# Substitutions in a nanobody against a CHC2-type zinc finger protein

The target was a zinc finger CHC2-type domain-containing protein from Eubacteriales.

Target sequence: MEQLVMEAMLSMHSIARSHDVFQLTREIPLTDVARRYGLELRRAGSRWLTRCPFHQDNNPSLVLFPDGRWRCFGCQAHGDATDLVSRLFNLRPIEAARQICRDFGLPVNNRPLSSETRRKTEEAARQREIEQAFKADLERIRQRLAMLHRCIFRSLRTPEDYKRLSRLVHAQPLLEYVLDELTSRDPARQVEAWRYARRWFPWVV

Starting nanobody, numbered sequentially along the chain: QVQLQESGGGLVQPGGSLRLSCAASGTSYLAPHMGWYRQAPGKERELVASILGEYNIKYAESVEGRFTISRDNVKNTLYLQMNSLKPEDTAMYYCRDNVNDSWGQGTQVTVSS

Predicted structure:
């Protein structure tokens, strides 16, 4: 799901279909890549921890950062998702990037197709699939945020509730803004609302 | 695509040792996350040992200290060294590629007094 939603965002922000596999791999969350290949992640604030697969380690010393990079503080190995897979599979960087794209279903097209009509047909089919996945994720997020909004509204009955739940009170205007934008007819506004929902309410989505 | 072939099973007395091998073909490299599983008659298949990379290793409690999982990325082969074998270790042992969800055909280990 998250992979398909990221492809929808890429489709809305990029015109060219790139066969640059390194750029495509940067669009996949590092945590998704790590989990796909067997790393067991434990969340610690804005970061994730796991036992390093590259040196003897009884304690989790490998840290995944929000910016898509990782570092093991035990053996000092580090990098991005492509570097992680390169080390795990003992692959050259290009081979690692291709492995990630294959395992996450990303299109890697190294060969020109026979006609512009075929290109347009394949592009249209892929665009429809991405849009459907994005719309499904939008609706899922909207339902969860709407439920949160109702829970906050029901919980604020007395002056003591406003004091006790002050962080939620301060979040109401942003929550209402995001809910309104998620129902916009403008696709660009929906994309931005989707991004805001994930950034500002990650514990809900 | 990835084909896994186990070998090294057989009949052994209690206290004996066996070394299982799992050769991977159809690939240039052994998957980073591999495991050994076993299934005794009438029981569910269970994890024996798994390895992620060279150093992130897990063992079932019943085999820890007796069994050692290892890998040889040059030969694309996964190993299970089984020492101090007990009758309860009798089972069909399977190699699994945990990344591609592929299984080998299995090799029988029988520990009999």
């Amino acid at each position: 799901m998250e992979q398909l939603v990221m492809e929808a965002m890429l489709s809305m922000h990029s015109i060219a279909r790139s066969h640059d596999v390194f750029q495509l791999t940067r669009e996949i969350p590092l945590t998704d890549v790590a989990r796909r290949y067997g790393l067991e992640l434990r969340r610690a604030g804005s970061r994730w921890l796991t036992r390093c697969p590259f040196h003897q380690d009884n304690n989790p010393s490998l840290v995944l950062f929000p910016d898509g990079r990782w570092r093991c503080f035990g053996c000092q190995a580090h990098g991005d998702a492509t570097d992680l897979v390169s080390r795990l599979f003992n692959l050259r960087p290009i081979e690692a990037a291709r492995q990630i794209c294959r395992d996450f279903g990303l299109p890697v097209n190294n060969r020109p197709l026979s006609s512009e009509t075929r290109r347009k047909t394949e592009e249209a089919a892929r665009q429809r699939e991405i849009e459907q996945a994005f719309k499904a994720d939008l609706e899922r997020i909207r339902q969860r945020l709407a439920m949160l909004h109702r829970c906050i509204f029901r919980s604020l009955r007395t002056p003591e509730d406003y004091k006790r739940l002050s962080r939620l009170v301060h979040a109401q205007p942003l929550l209402e803004y995001v809910l309104d934008e998620l129902t916009s007819r403008d696709p660009a506004r929906q994309v931005e609302a989707w991004r805001y929902a994930r950034r500002w309410f990650p514990w809900v989505v | 695509q990835v084909q896994l072939q186990e070998s090294g099973g057989g009949l052994v007395q209690p206290g004996g040792s066996l070394r299982l091998s799992c050769a991977a073909s159809g690939t240039s490299y052994l998957a980073p996350h591999m495991g050994w599983y076993r299934q005794a008659p009438g029981k569910e298949r269970e994890l024996v040992a798994s390895i992620l990379g060279e150093y992130n290793i897990k063992y079932a409690e019943s085999v820890e200290g007796r069994f050692t999982i290892s890998r040889d990325n040059v030969k694309n082969t996964l190993y299970l060294q089984m020492n101090s074998l007990k009758p309860e270790d009798t089972a069909m042992y399977y190699c699994r590629d945990n990344v591609n969800d592929s299984w080998g055909q299995g090799t029988q280990v029988t520990v009999s007094s």

None of these binders was made or assayed, so all structures and binding effects are predictions.

## Mutant 1: Y29->Q and I57->Q

Together, Y29->Q in CDR1 and I57->Q in CDR2 increased predicted affinity. Y29 had rested on target L91, whereas Q29 hydrogen-bonded to the backbone of target F89. I57 had only grazed target R51, while Q57 bonded to it through its own backbone. Binder L52 and V99 also gained packing against target L88 and F89, respectively. The added hydrogen bonds may have helped, though neither substitution could be credited alone. This mutant became the parent.

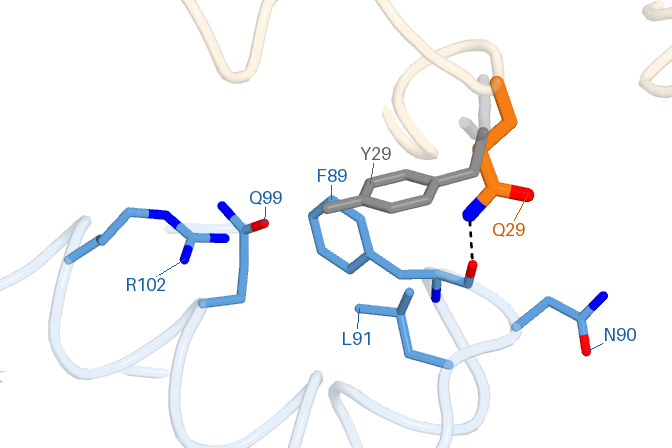
Y29->Q near target F89, L91 and Q99, with the old side chain gray, the new one orange and target residues blue. Throughout, dashed lines are the polar contacts of just the one model drawn; some don't hold up in repeat predictions, and the text doesn't count them.

## Mutant 2: H33->Q

With H33->Q in CDR1, predicted binding was much weaker than the parent's. The histidine had lain against target G38, and the mutant could not be placed reliably. A flat ring may suit the exposed backbone of a glycine better than a flexible amide does.

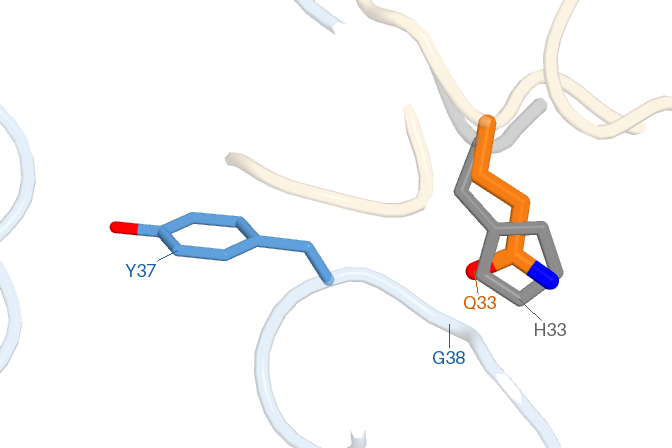
H33->Q beside target Y37 and G38.

## Mutant 3: Y55->R

The CDR2 substitution Y55->R ranked better and was carried forward. The tyrosine had contacted target F54, H55 and Q56; the arginine kept F54 and H55.

Elsewhere, binder Q29 gained packing on target F89, and binder H33 a hydrogen bond to the backbone of target G38. Binder L52 traded target G38 and L88 for R51, while binder N56 lost its bond to the R51 backbone. The benefit may have come from this wider rearrangement.

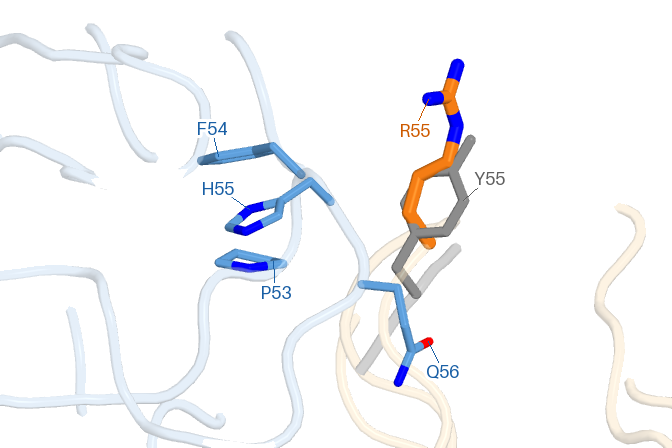
Y55->R beside target P53, F54, H55 and Q56.

## Mutant 4: R55->G and K58->R

Combining R55->G and K58->R in CDR2 decreased predicted affinity, so the parent stayed. Glycine exchanged packing on target F54 and H55 for main-chain hydrogen bonds with target P53 and Q56. R58 lay against target R51, as the lysine had, but brought the positive charges close together. Repulsion, lost packing or both could have been responsible.

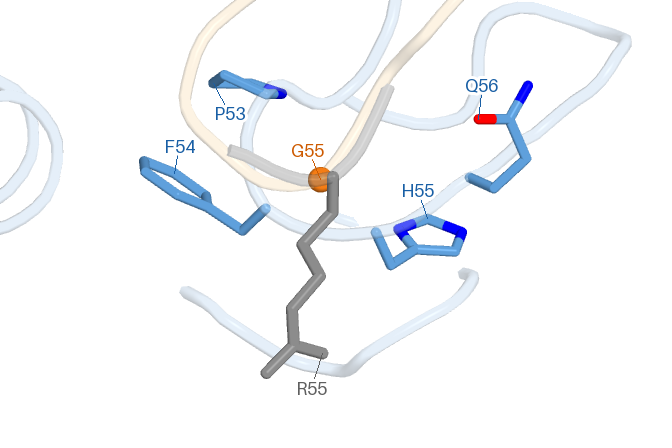
R55->G alongside target P53 through Q56.

## Mutant 5: Q29->W and Q57->H

The pair Q29->W in CDR1 and Q57->H in CDR2 ranked far worse. In the parent, Q29 leaned on target F89, and the Q57 backbone now bonded to target Q56. No dependable binding mode emerged for the mutant. Tryptophan may have been too bulky, but its effect could not be separated from the histidine's.

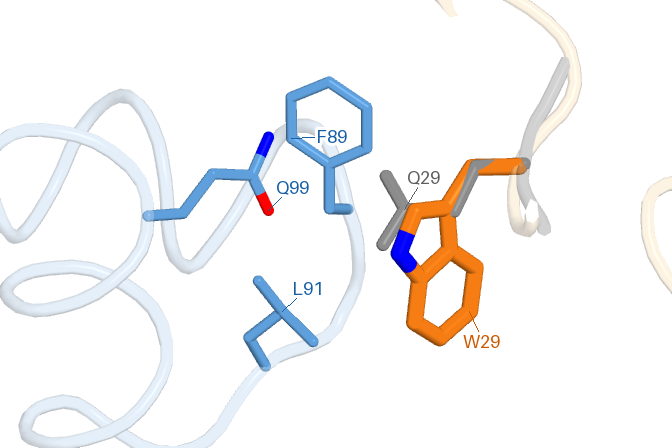
Q29->W overlaid on the parent's pose, near target F89, L91 and Q99.

## Mutant 6: R55->I

R55->I left predicted affinity essentially unchanged, and the parent kept its arginine. Isoleucine touched target H55 and Q56 instead of F54 and H55, while binder N56 gained hydrogen bonds to the backbones of target H55 and D57. Position 55 apparently did not need a positive charge.

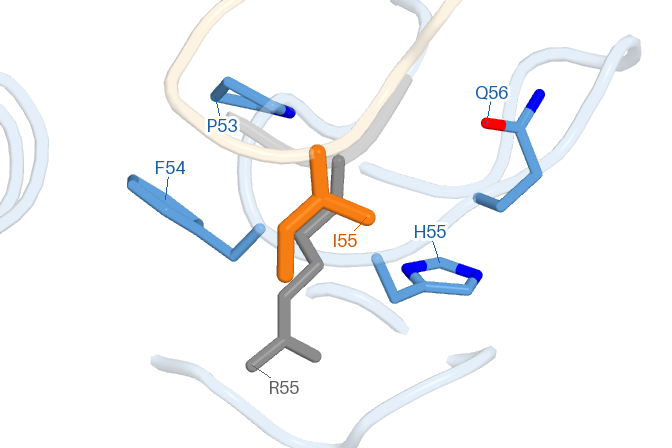
R55->I next to target F54, H55 and Q56.

## Mutant 7: L52->W

The predicted effect of L52->W in CDR2 was strongly negative. Leucine had nestled against target R51 and P53, and with tryptophan the nanobody's placement became uncertain. The indole was probably too large for that space.

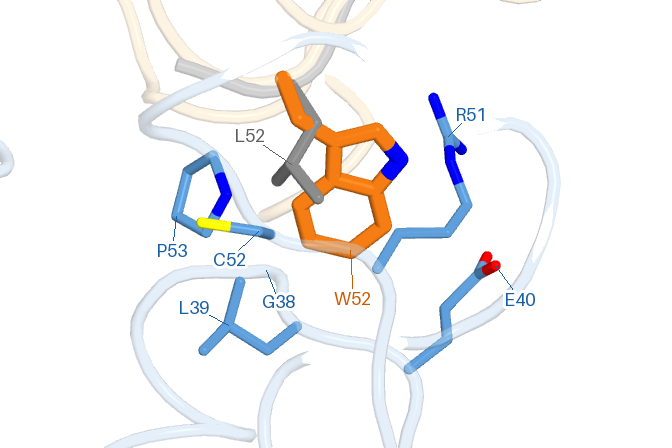
L52->W on the parent's pose, near target G38, R51 and P53.

## Mutant 8: H33->Y

H33->Y sharply decreased predicted affinity. The parent's histidine contacted target G38 and E40 and hydrogen-bonded to the G38 backbone; the mutant gave no convincing complex. Since glutamine had also fared poorly, neither polarity nor an aromatic ring seemed sufficient, suggesting that the imidazole's particular geometry mattered.

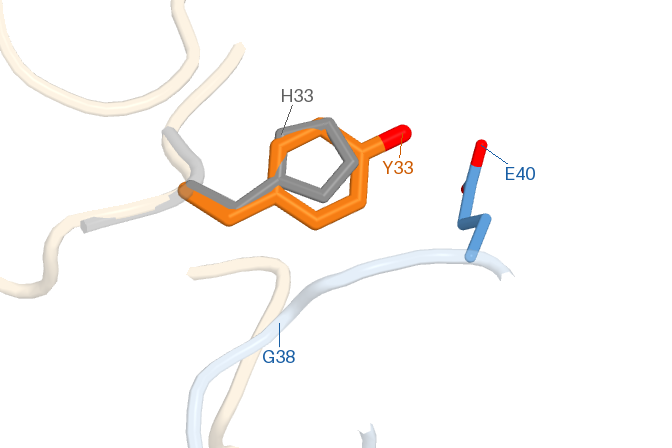
H33->Y on the parent's pose, with target G38 and E40.

## Mutant 9: S50->A

Predicted binding became far weaker with S50->A in CDR2. Serine had only brushed target R51, yet removing its hydroxyl left no well-defined pose. That slight contact did not explain so large a loss.

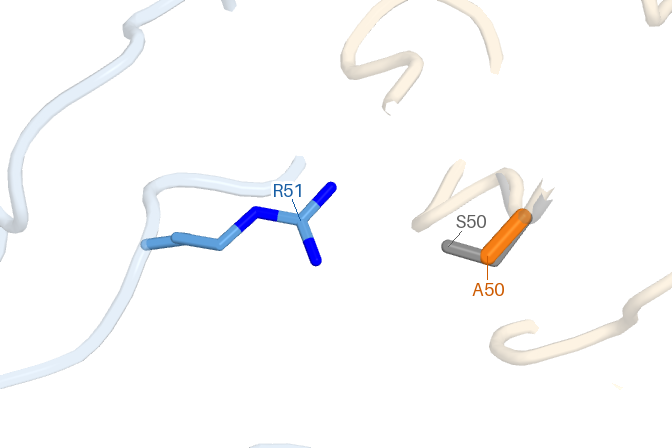
S50->A on the parent's pose, beside target R51.

## Mutant 10: L52->S

L52->S ranked far worse than the parent. A small polar side chain presumably could not replace leucine's packing against target R51 and P53, and the complex was no longer modelled with confidence. Alongside the tryptophan result, this pointed to a need for a medium-sized hydrophobic residue.

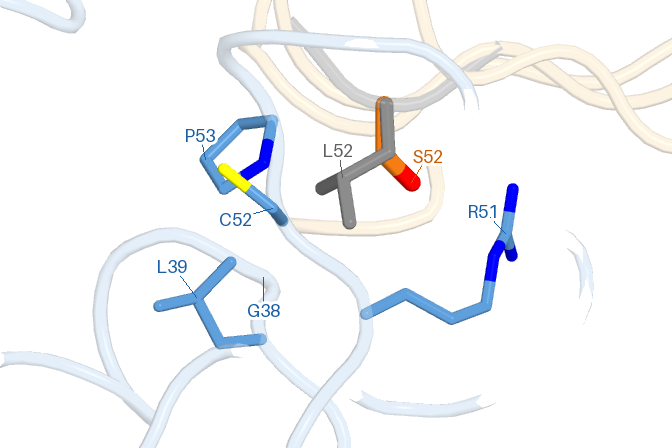
L52->S on the parent's pose, near target R51, C52 and P53.

## Mutant 11: V99->Q

In CDR3, V99->Q had a large negative predicted effect. Valine had sat against Y37 in a target helix, and the mutant found no reliable orientation. That aromatic surface may prefer a compact nonpolar partner to a longer amide.

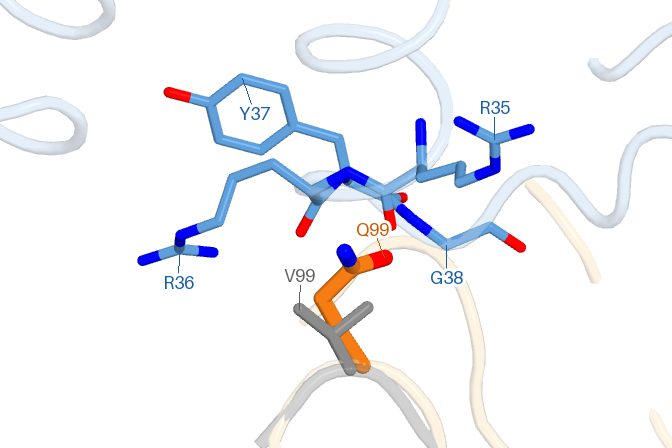
V99->Q on the parent's pose, by target R36, Y37 and G38.

## Mutant 12: N56->W

Predicted affinity decreased steeply with N56->W in CDR2. The asparagine had hydrogen-bonded to target R51, D57 and the backbone of C52. The mutant's pose was uncertain, plausibly because a bulky indole could not reproduce that network within the target loop.

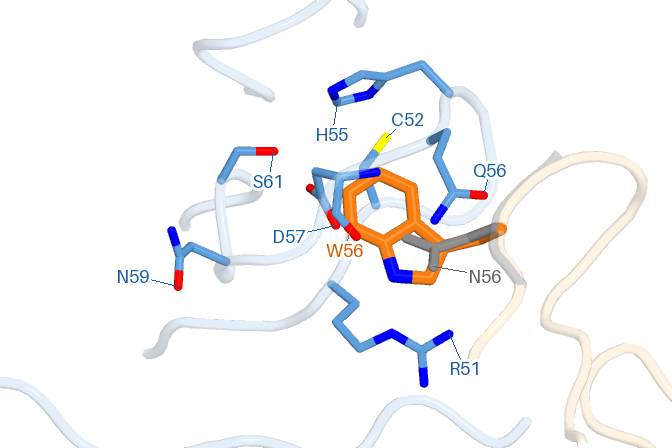
N56->W on the parent's pose, among target R51, C52, H55 and D57.

## Mutant 13: S50->Y and N56->S

Introduced together, S50->Y and N56->S made predicted binding much weaker. S50 had been just within reach of target R51, and N56 had linked that arginine with target C52 and D57. No trustworthy pose remained. Tyrosine may have crowded R51, or serine may have been too short for the asparagine's bonds; the pair did not distinguish these.

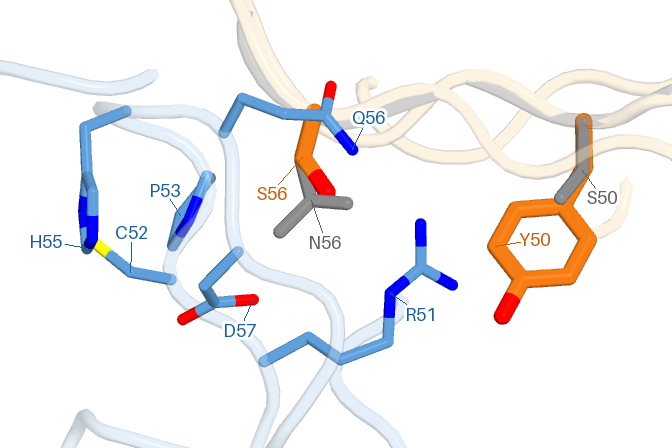
S50->Y and N56->S on the parent's pose, with target R51, C52 and D57.

## Mutant 14: N56->D

The N56->D mutant ranked far worse. Aspartate has nearly the shape of asparagine, yet no clear interface replaced the bonds to target R51, C52 and D57. Losing the amide's hydrogen-bond donor and putting a negative charge near D57 were both plausible causes.

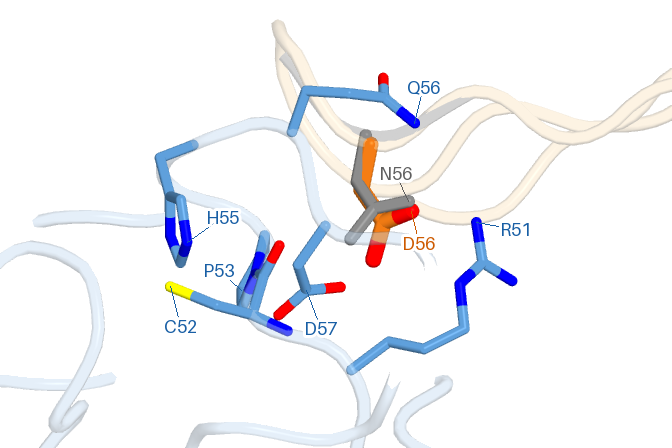
N56->D on the parent's pose, near target R51, C52 and D57.

## Mutant 15: Q29->I

With Q29->I, the predicted effect was strongly negative. Glutamine had rested against target F89, but the more hydrophobic isoleucine left the docking unresolved. Its branched shape or lack of a polar tip may have suited this helix end poorly.

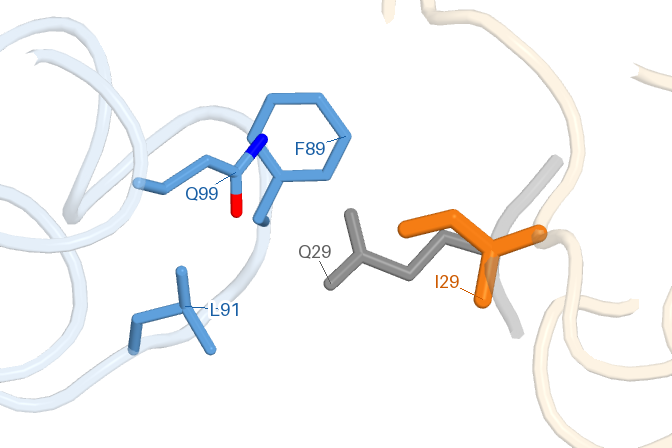
Q29->I on the parent's pose, beside target F89, L91 and Q99.

## Mutant 16: G53->V

G53->V in CDR2 greatly decreased predicted affinity. The glycine had made only glancing contact with target P53, and the mutant lacked a credible pose. Valine may have had too little room, or may have disfavored a loop conformation open to glycine.

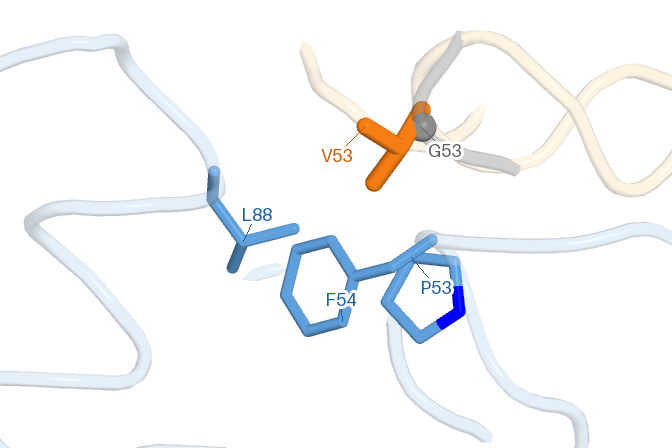
G53->V on the parent's pose, near target P53, F54 and L88.

## Mutant 17: N56->A

Predicted binding was far weaker after N56->A. A methyl group could not supply the side-chain hydrogen bonds made to the target loop around R51, C52 and D57, and the nanobody had no settled placement. Crowding alone therefore seemed unlikely to explain this position's sensitivity.

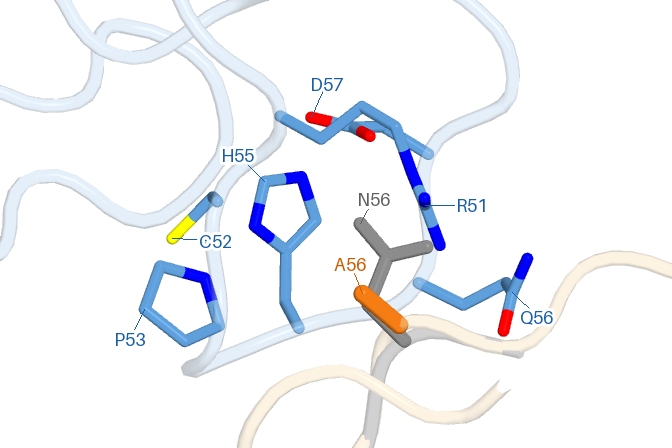
N56->A on the parent's pose, with target R51, C52 and D57.

## Mutant 18: S50->D

S50->D greatly increased predicted affinity and was kept. Where serine had scarcely reached target R51, aspartate formed a salt bridge with it. Charge pairing probably explained the gain, consistent with the poor showing of nonpolar alanine here.

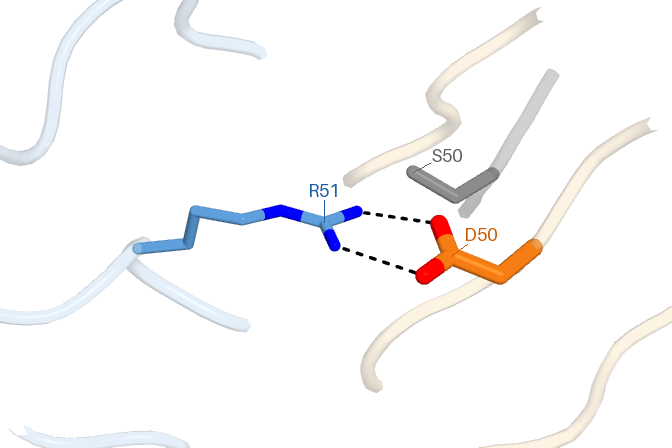
S50->D beside target R51.

## The final design and what the target favors

Mutant 18 was the best design and ranked far better than the start. It carried Y29->Q, S50->D, Y55->R and I57->Q, and its interface was predicted with confidence.

Final sequence: QVQLQESGGGLVQPGGSLRLSCAASGTSQLAPHMGWYRQAPGKERELVADILGERNQKYAESVEGRFTISRDNVKNTLYLQMNSLKPEDTAMYYCRDNVNDSWGQGTQVTVSS

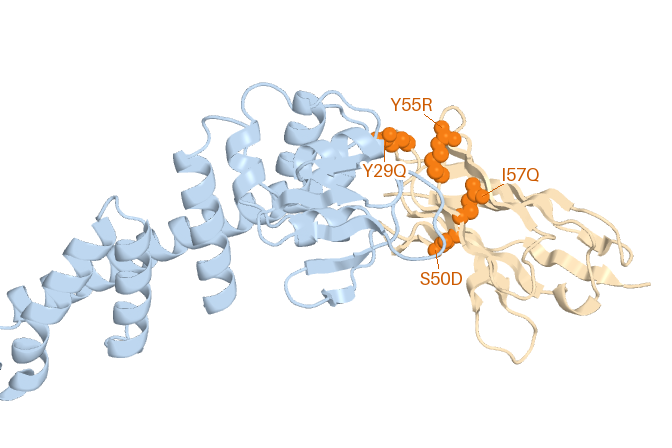
The final complex, with the target pale blue, the binder pale orange and side chains that differ from the start as orange spheres.

The predictions favored a binder whose CDR2 gripped the target loop from R51 to D57. Target R51 was central, taking a salt bridge from binder D50, a hydrogen bond from N56, and packing from L52 and K58. Binder position 50 did best with an acid, 52 with a medium-sized hydrophobic side chain, and 53 with glycine. Position 56 called for asparagine's neutral amide, which also reached target C52 and D57. Position 55 was more permissive, accepting arginine and isoleucine about equally.

Outside CDR2, the predictions favored binder glutamine at 29 against target F89, histidine at 33 against target G38, and compact, nonpolar valine at 99 against target Y37.

They argued against making binder L52 much larger or smaller, replacing H33 or N56, or adding bulk at G53, and more tentatively against bringing positive charge closer to target R51. Even a complementary charge depended on placement: aspartate near R51 was strongly favored at binder position 50 and strongly disfavored at 56.